The starting design is a 71-residue minibinder set against a galectin from Archelosauria.

Target sequence: MGKEAEGLQEKDIESRGEQSRPGGRSQVLHGNQPTRPFPEEPSHWQEKFEIFNLDMKTGDTLKVKGKISDDADSFSINLGCSSSDLALHFNPRFSESVIVCNSRCSKAWQTEHRDNHLCFSKGSTIKVIIEMLADKFQVKLPDGHEVEFPNRHCYNKISYMSVKGGFRVTSFKLD

Starting design: MELIRVGLYLGDSSEPLGEIIVRNVKIAEEVVEIYYKGKEKAKSEEEILKLIKKLKEFVKKKDEEEEKKEQ

Folding the sequences together gives this model.
């Protein structure tokens, strides 16, 4: 389903009331048929990327480069010890013009922090820089603005990373 | 210690198309870059699967080089 990829992000992280999304696939076109041949263009694919047993420690900096899909609703960069336990869920939402950050503990989302400084747009290529400190994460956006988020559970090591949604990662670097 | 596992996906599927196991993060960085640049040029799932096979061979050679340095 080429244009439905955006809903993926919300399914993976949404424990709040359901937002209305087209894509029920109920099925059945040139893009809305229940069974569809292999897509002609890879750009309709959502991107997902996971690393296990990563060894990011206090003081380290993670740089993630990629291109935001032209039709992205949102994307997320997730750091923790598993998909169920995240120290940082960094979630720019283009549909809401906001950056949402949260943490996740035993599959339960905690209290959101919202930052209205969404300085990059769909279709652009960006680099996001995340520094891990003892008491917080600092996420440097392309224009130099920093989003801060508390290290609520005092992680001193991040062993899990994922990138999901409409962000096509091209490289990452951990320093 | 524990080896790093990189899950490489096609779309939003719940299962990775392939997993690459590497000895350190610098090799993981190379794997991700090679995979996603190659995937950008691929025109079929078969080309992506071949790319993953090449990445496994690349990692195998890197592991052999690291073992020789440890001797």
């Amino acid at each position: 389903m080429g244009k439905e990829a955006e809903g993926l992000q919300e399914k993976d992280i949404e424990s709040r009331g359901e937002q209305s999304r087209p894509g029920g696939r109920s099925q059945v076109l040139h893009g809305n048929q229940p069974t569809r041949p292999f897509p002609e263009e890879p750009s309709h694919w959502q991107e997902k990327f996971e690393i296990f047993n990563l060894d990011m420690k206090t003081g380290d900096t993670l740089k993630v480069k990629g291109k935001i899909s032209d039709d992205a609703d949102s994307f997320s960069i997730n750091l923790g010890c598993s998909s169920s336990d995240l120290a940082l869920h960094f979630n720019p939402r283009f549909s809401e013009s906001v950056i949402v950050c949260n943490s996740r503990c035993s599959k339960a989302w905690q209290t959101e922090h919202r930052d209205n400084h969404l300085c990059f747009s769909k279709g652009s290529t960006i680099k996001v820089i995340i520094e891990m400190l003892a008491d917080k994460f600092q996420v440097k956006l392309p224009d130099g603005h920093e989003v801060e988020f508390p290290n609520r559970h005092c992680y001193n090591k991040i062993s899990y990373m994922s990138v999901k949604g409409g962000f096509r990662v091209t490289s990452f670097k951990l320093d | 210690m524990e080896l790093i596992r990189v899950g490489l996906y096609l779309g939003d599927s719940s299962e990775p198309l392939g997993e690459i196991i590497v000895r350190n993060v610098k090799i993981a960085e190379e794997v991700v870059e090679i995979y996603y640049k190659g995937k950008e040029k691929a025109k079929s799932e078969e080309e992506i699967l071949k790319l993953i096979k090449k990445l496994k061979e690349f990692v195998k050679k890197k592991d052999e080089e690291e073992e020789k340095k440890e001797q």

Every structure and every effect on binding described here comes from computation, with nothing measured.

The binder's first strand pairs with a target strand, its Arg5 and Gly7 making backbone hydrogen bonds with target Phe52 and Glu50. Its first helix lays Val25, Val32 and Tyr36 across a hydrophobic patch formed by target Phe49, Val169, Phe172 and Leu174. Around the rim, binder Lys26, Lys39 and Glu40 form salt bridges with target Asp175, Glu47 and Arg168. Each mutant is made by substitution in the best design so far.

## Mutant 1

What does Val32Leu + Glu45Ala do? The modelled interaction gets much weaker, so the starting design stays. In the binder's first helix, Val32 touches target Phe49 and Phe172, whereas Leu32 keeps only Phe49. Ala45, in the second helix, settles against target Phe38 and Trp45, and the binder shifts. Leucine may fit the patch less well, but the two effects cannot be separated.

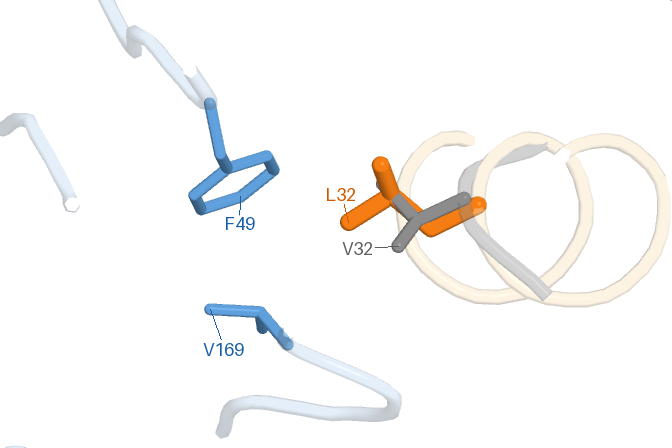
Val32Leu near target Phe49 and Val169, with the old side chain gray, the new one orange and target residues blue. Only one of the repeated predictions is pictured each time, with dashes for its possible hydrogen bonds; the text goes by what most predictions agree on, which may be fewer bonds.

## Mutant 2

How does Gly11Asn fare? It is predicted to strengthen binding and is carried forward. In this binder loop, glycine makes a backbone hydrogen bond with target Gln46, while asparagine only grazes target Pro37, Gln46 and Lys48. Elsewhere, binder Tyr9 gains contact with target Phe49, and binder Lys26 loses its salt bridge. Replacing flexible glycine may steady the loop, though the contacts give no clear explanation.

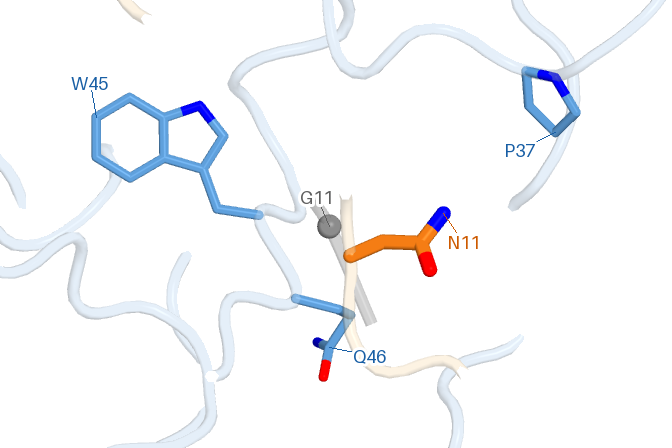
Gly11Asn beside target Pro37, Trp45 and Gln46.

## Mutant 3

What follows from Glu2Phe? Predicted affinity is much lower, and the substitution is dropped. Both side chains rest on target Asn53, but binder Asp12 loses its packing and backbone hydrogen bond with target Gln46. An aromatic ring may suit this polar spot poorly, although the distant loss is unexplained.

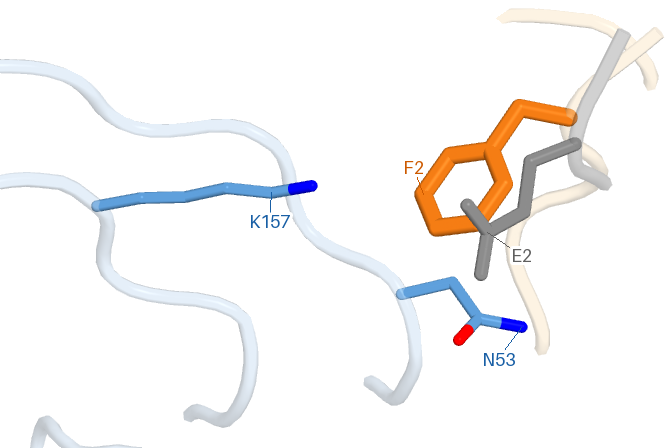
Glu2Phe with target Asn53 and Lys157.

## Mutant 4

What is the effect of Leu17Tyr + Ile48Met? The pair is computed to be unfavorable and is not kept. On the binder's second strand, Leu17 has no lasting target contact, and tyrosine merely brushes target Arg36. Binder Met48 lies against target Phe38, as isoleucine does. The binder shifts, but neither substitution's contacts account for the loss.

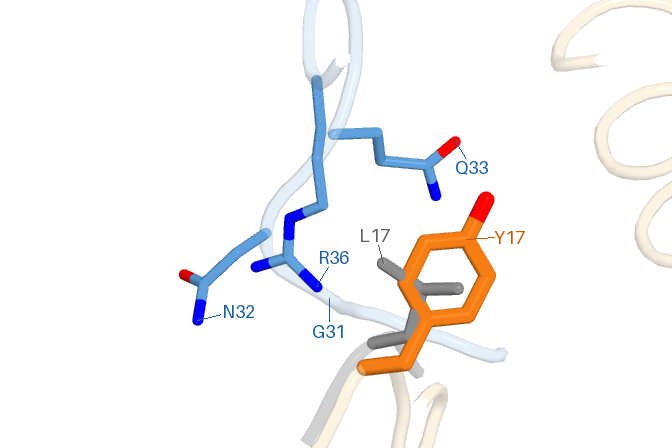
Leu17Tyr near target Gly31, Asn32, Gln33 and Arg36.

## Mutant 5

What does the charge reversal Asp12Arg do? It is predicted to weaken binding, so aspartate stays. Arginine preserves the loop's backbone hydrogen bond with target Gln46 but brings its positive charge close to target Arg21, making repulsion a plausible cause. Binder Ser13 also loses a hydrogen bond to target Lys48, and binder Tyr9 leaves target Phe49.

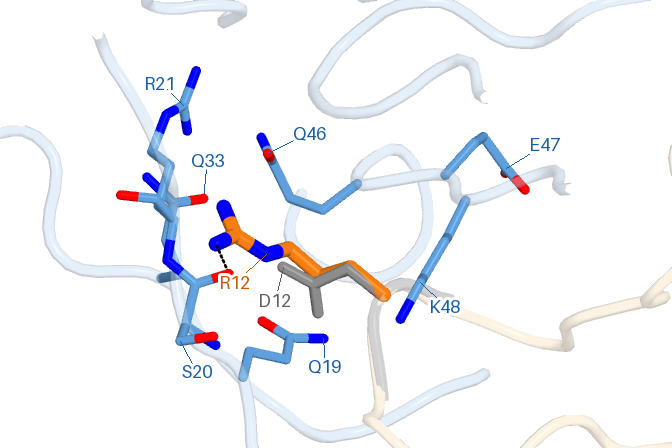
Asp12Arg among target residues including Arg21, Gln46 and Lys48.

## Mutant 6

How does the interface respond to Ala28Tyr? The modelled interaction gets far weaker, and alanine is retained. Binder Ala28, on the first helix, just reaches target Phe172. Tyrosine contacts target Phe49 and Val169 and hydrogen-bonds to the latter's backbone, but with the binder in a different pose. The ring probably cannot fit the original arrangement, so its new contacts may come at the expense of the overall fit.

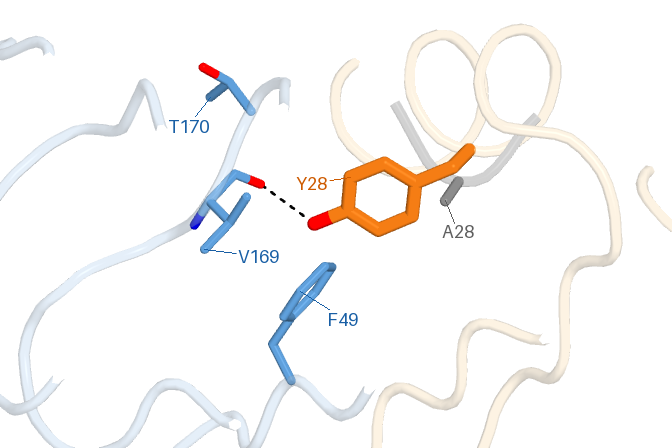
Ala28Tyr with target Phe49, Val169 and Thr170.

## Mutant 7

What comes of Glu2Gln + Ile4Tyr? The pair is predicted to be very harmful and is discarded. Binder Gln2 trades glutamate's packing on target Asn53 for a hydrogen bond to that residue's backbone and contact with target Asp55. Binder Ile4 lightly touches target Ile51, Phe52 and Asn53, whereas tyrosine presses on Asn53 and Leu54. The pose shifts, perhaps to accommodate the ring, though losing the glutamate could also matter.

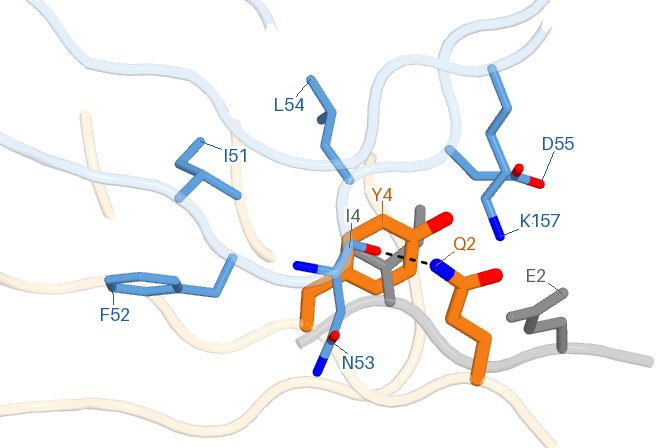
Glu2Gln + Ile4Tyr along target Ile51 through Asp55.

## Mutant 8

Does Leu17Arg change anything? Predicted affinity is about the same, and the best design so far stands. Neither side chain holds a contact with the target, which probably explains the tolerance. The salt bridge from binder Lys26 to target Asp175 returns without evident benefit.

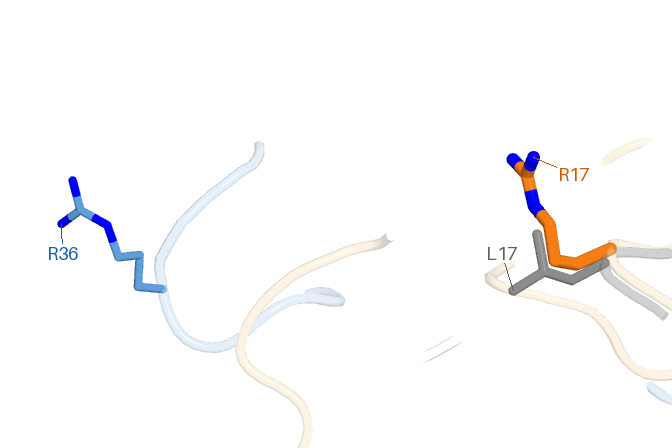
Leu17Arg with target Arg36.

## Mutant 9

What happens with Tyr9Phe + Lys26Ser? The pair is predicted to be harmless, but offers no gain and is not adopted. Binder Phe9 keeps tyrosine's packing against target Lys48 and Phe49, and lies against Glu50 instead of hydrogen-bonding to it. This suggests that the hydroxyl is dispensable. Binder position 26 has no stable contact before or after.

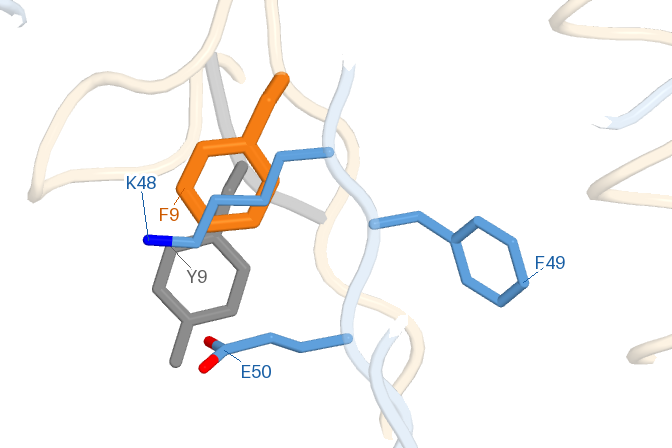
Tyr9Phe beside target Lys48, Phe49 and Glu50.

## Mutant 10

How does Tyr9Trp + Glu45Phe compare? The modelled interaction is essentially unchanged, and neither substitution is kept. Binder Trp9 covers target Lys48, Phe49 and Glu50 without tyrosine's hydrogen bond. Binder position 45 exchanges a salt bridge with target Arg36 for contact with target Phe38. The pose shifts, and gains and losses may cancel.

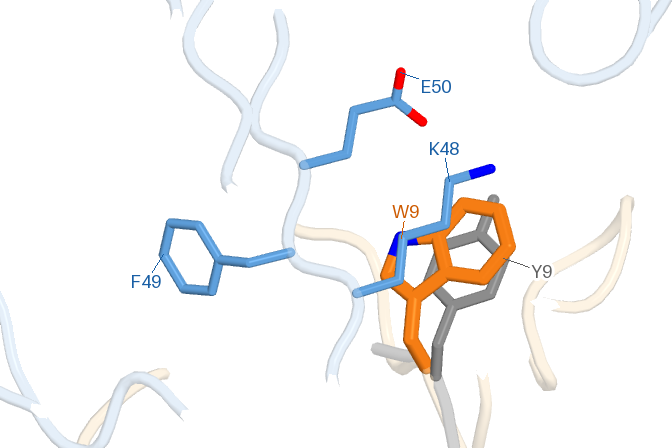
Tyr9Trp with target Lys48, Phe49 and Glu50.

## Mutant 11

Where does Ala28Ser + Tyr36Leu lead? It is computed to be roughly neutral, leaving the best design so far in place. Binder Tyr36 rests on target Arg168 and Val169, while leucine meets target Phe49 and Val169 through Phe172. The faint contact of binder position 28 moves from target Phe172 to Asn53. Because the binder sits differently, this says little about either substitution in the original pose.

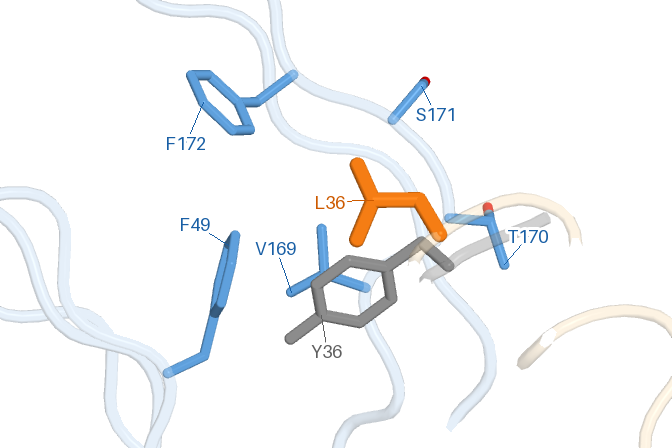
Tyr36Leu against target Phe49 and Val169 through Phe172.

## Mutant 12

What does Ile4Leu + Glu29Val bring? Predicted affinity is higher, and both substitutions join the best design so far. Binder Leu4 sits against target Ile51, which isoleucine only skims. Binder Val29 keeps contact with target Phe172, giving up glutamate's contact with target Lys173 and its hydrogen bond to the Leu174 backbone. Binder Tyr9 leaves target Phe49 but gains a backbone hydrogen bond with Lys48, and binder Val32 reaches target Val169. Better hydrophobic fit and longer strand pairing may explain the gain, though neither substitution can be credited alone.

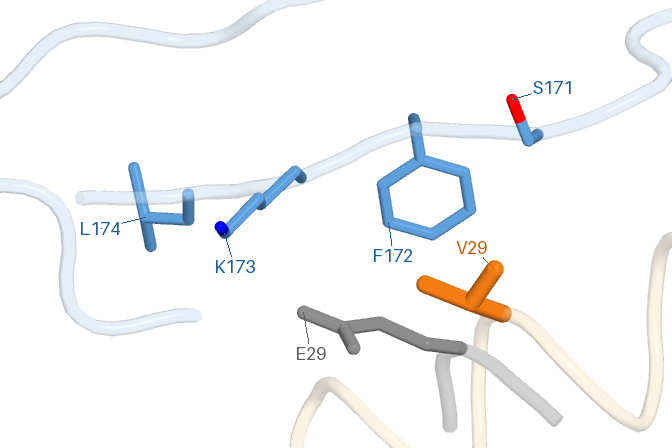
Glu29Val beside target Ser171, Phe172, Lys173 and Leu174.

## Mutant 13

What is the result of Ala42Leu + Lys54Glu? The pair is computed to be strongly unfavorable and is dropped. Beforehand, Ala42 in a binder loop lightly touches target Phe38, and binder Lys54 has no consistent target contact. The mutant cannot be placed reliably on the target, so there are no new contacts to interpret.

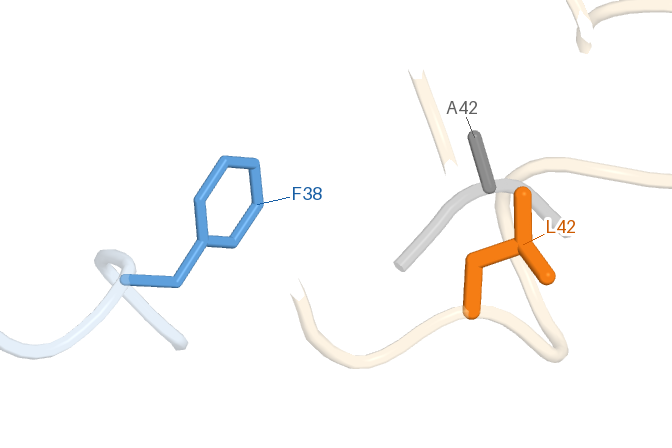
Ala42Leu near target Phe38.

## Mutant 14

How does Ser44Trp + Ile48Tyr turn out? It is predicted to weaken binding greatly and is set aside. Binder Ser44 grazes target Phe38, and binder Ile48 packs against the same ring. Two large aromatics might crowd that spot, but the mutant's pose is too uncertain to tell.

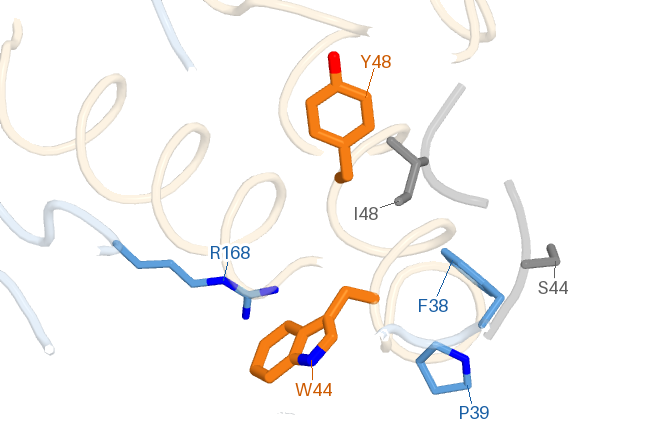
Ser44Trp + Ile48Tyr laid onto the earlier design's pose, with target Phe38, Pro39 and Arg168.

## Mutant 15

What does Lys54Glu do alone? Predicted affinity hardly moves, and lysine stays. Neither side chain, on the binder's second helix, steadily engages the target. This points to Ala42Leu as the likely source of the loss in mutant 13, perhaps because leucine lacks room there.

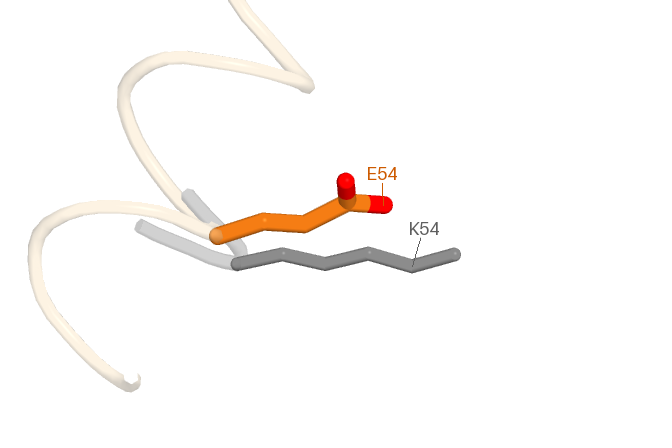
Lys54Glu, with no target residue close enough to be drawn.

## Mutant 16

What about Tyr9Thr + Ile48Lys? The modelled interaction gets much weaker, and the pair is rejected. Binder Tyr9 lies over target Lys48 and Glu50, and binder Ile48 meets target Phe38, but no dependable pose emerges for their replacements. Threonine removes a broad ring and lysine puts charge at a hydrophobic contact, so either could be responsible.

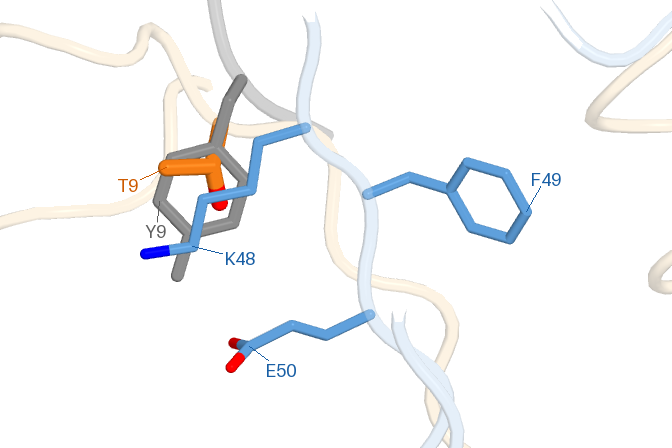
Tyr9Thr laid onto the earlier design's pose, with target Lys48, Phe49 and Glu50.

## What the predictions favor

The best design overall is mutant 12, which carries Ile4Leu + Gly11Asn + Glu29Val. Its predicted affinity is much higher than the starting design's, and its interface is modelled with confidence.

Final design: MELLRVGLYLNDSSEPLGEIIVRNVKIAVEVVEIYYKGKEKAKSEEEILKLIKKLKEFVKKKDEEEEKKEQ

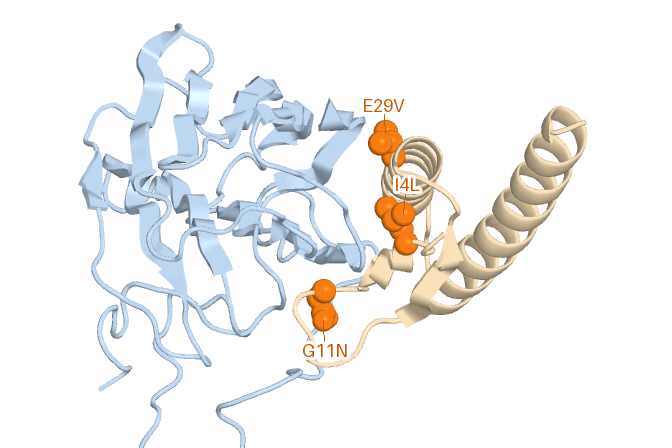
The whole final complex, with the target pale blue, the binder pale orange and the side chains that differ from the start as orange spheres.

The predictions favor a binder that pairs backbones with the target, its Arg5, Gly7, Tyr9 and Asp12 bonding to target Phe52, Glu50, Lys48 and Gln46. Along this stretch of the binder, they support leucine at 4 against target Ile51, asparagine at 11, and aspartate at 12, which forms a salt bridge with target Lys48. Binder position 9 appears to want an aromatic ring, with tyrosine, phenylalanine and tryptophan all tolerated.

On the binder's first helix, compact valines at 25, 29 and 32 cover target Leu174, Phe172, Phe49 and Val169, flanked by binder Tyr36 and a salt bridge from binder Lys39 to target Glu47. Binder Ile48 supplies a hydrophobic partner for target Phe38, and every mutant replacing it fares worse, though always alongside another substitution. The salt bridge to target Asp175 comes and goes without tracking predicted affinity.

The predictions argue against phenylalanine at binder position 2, arginine at 12 and tyrosine at 28, and probably leucine at 42. Less certainly, they discourage added bulk at 4, 32, 44 and 48. Overall, they favor modest hydrophobic side chains that fit the target's surface while preserving the strand pairing and the pose.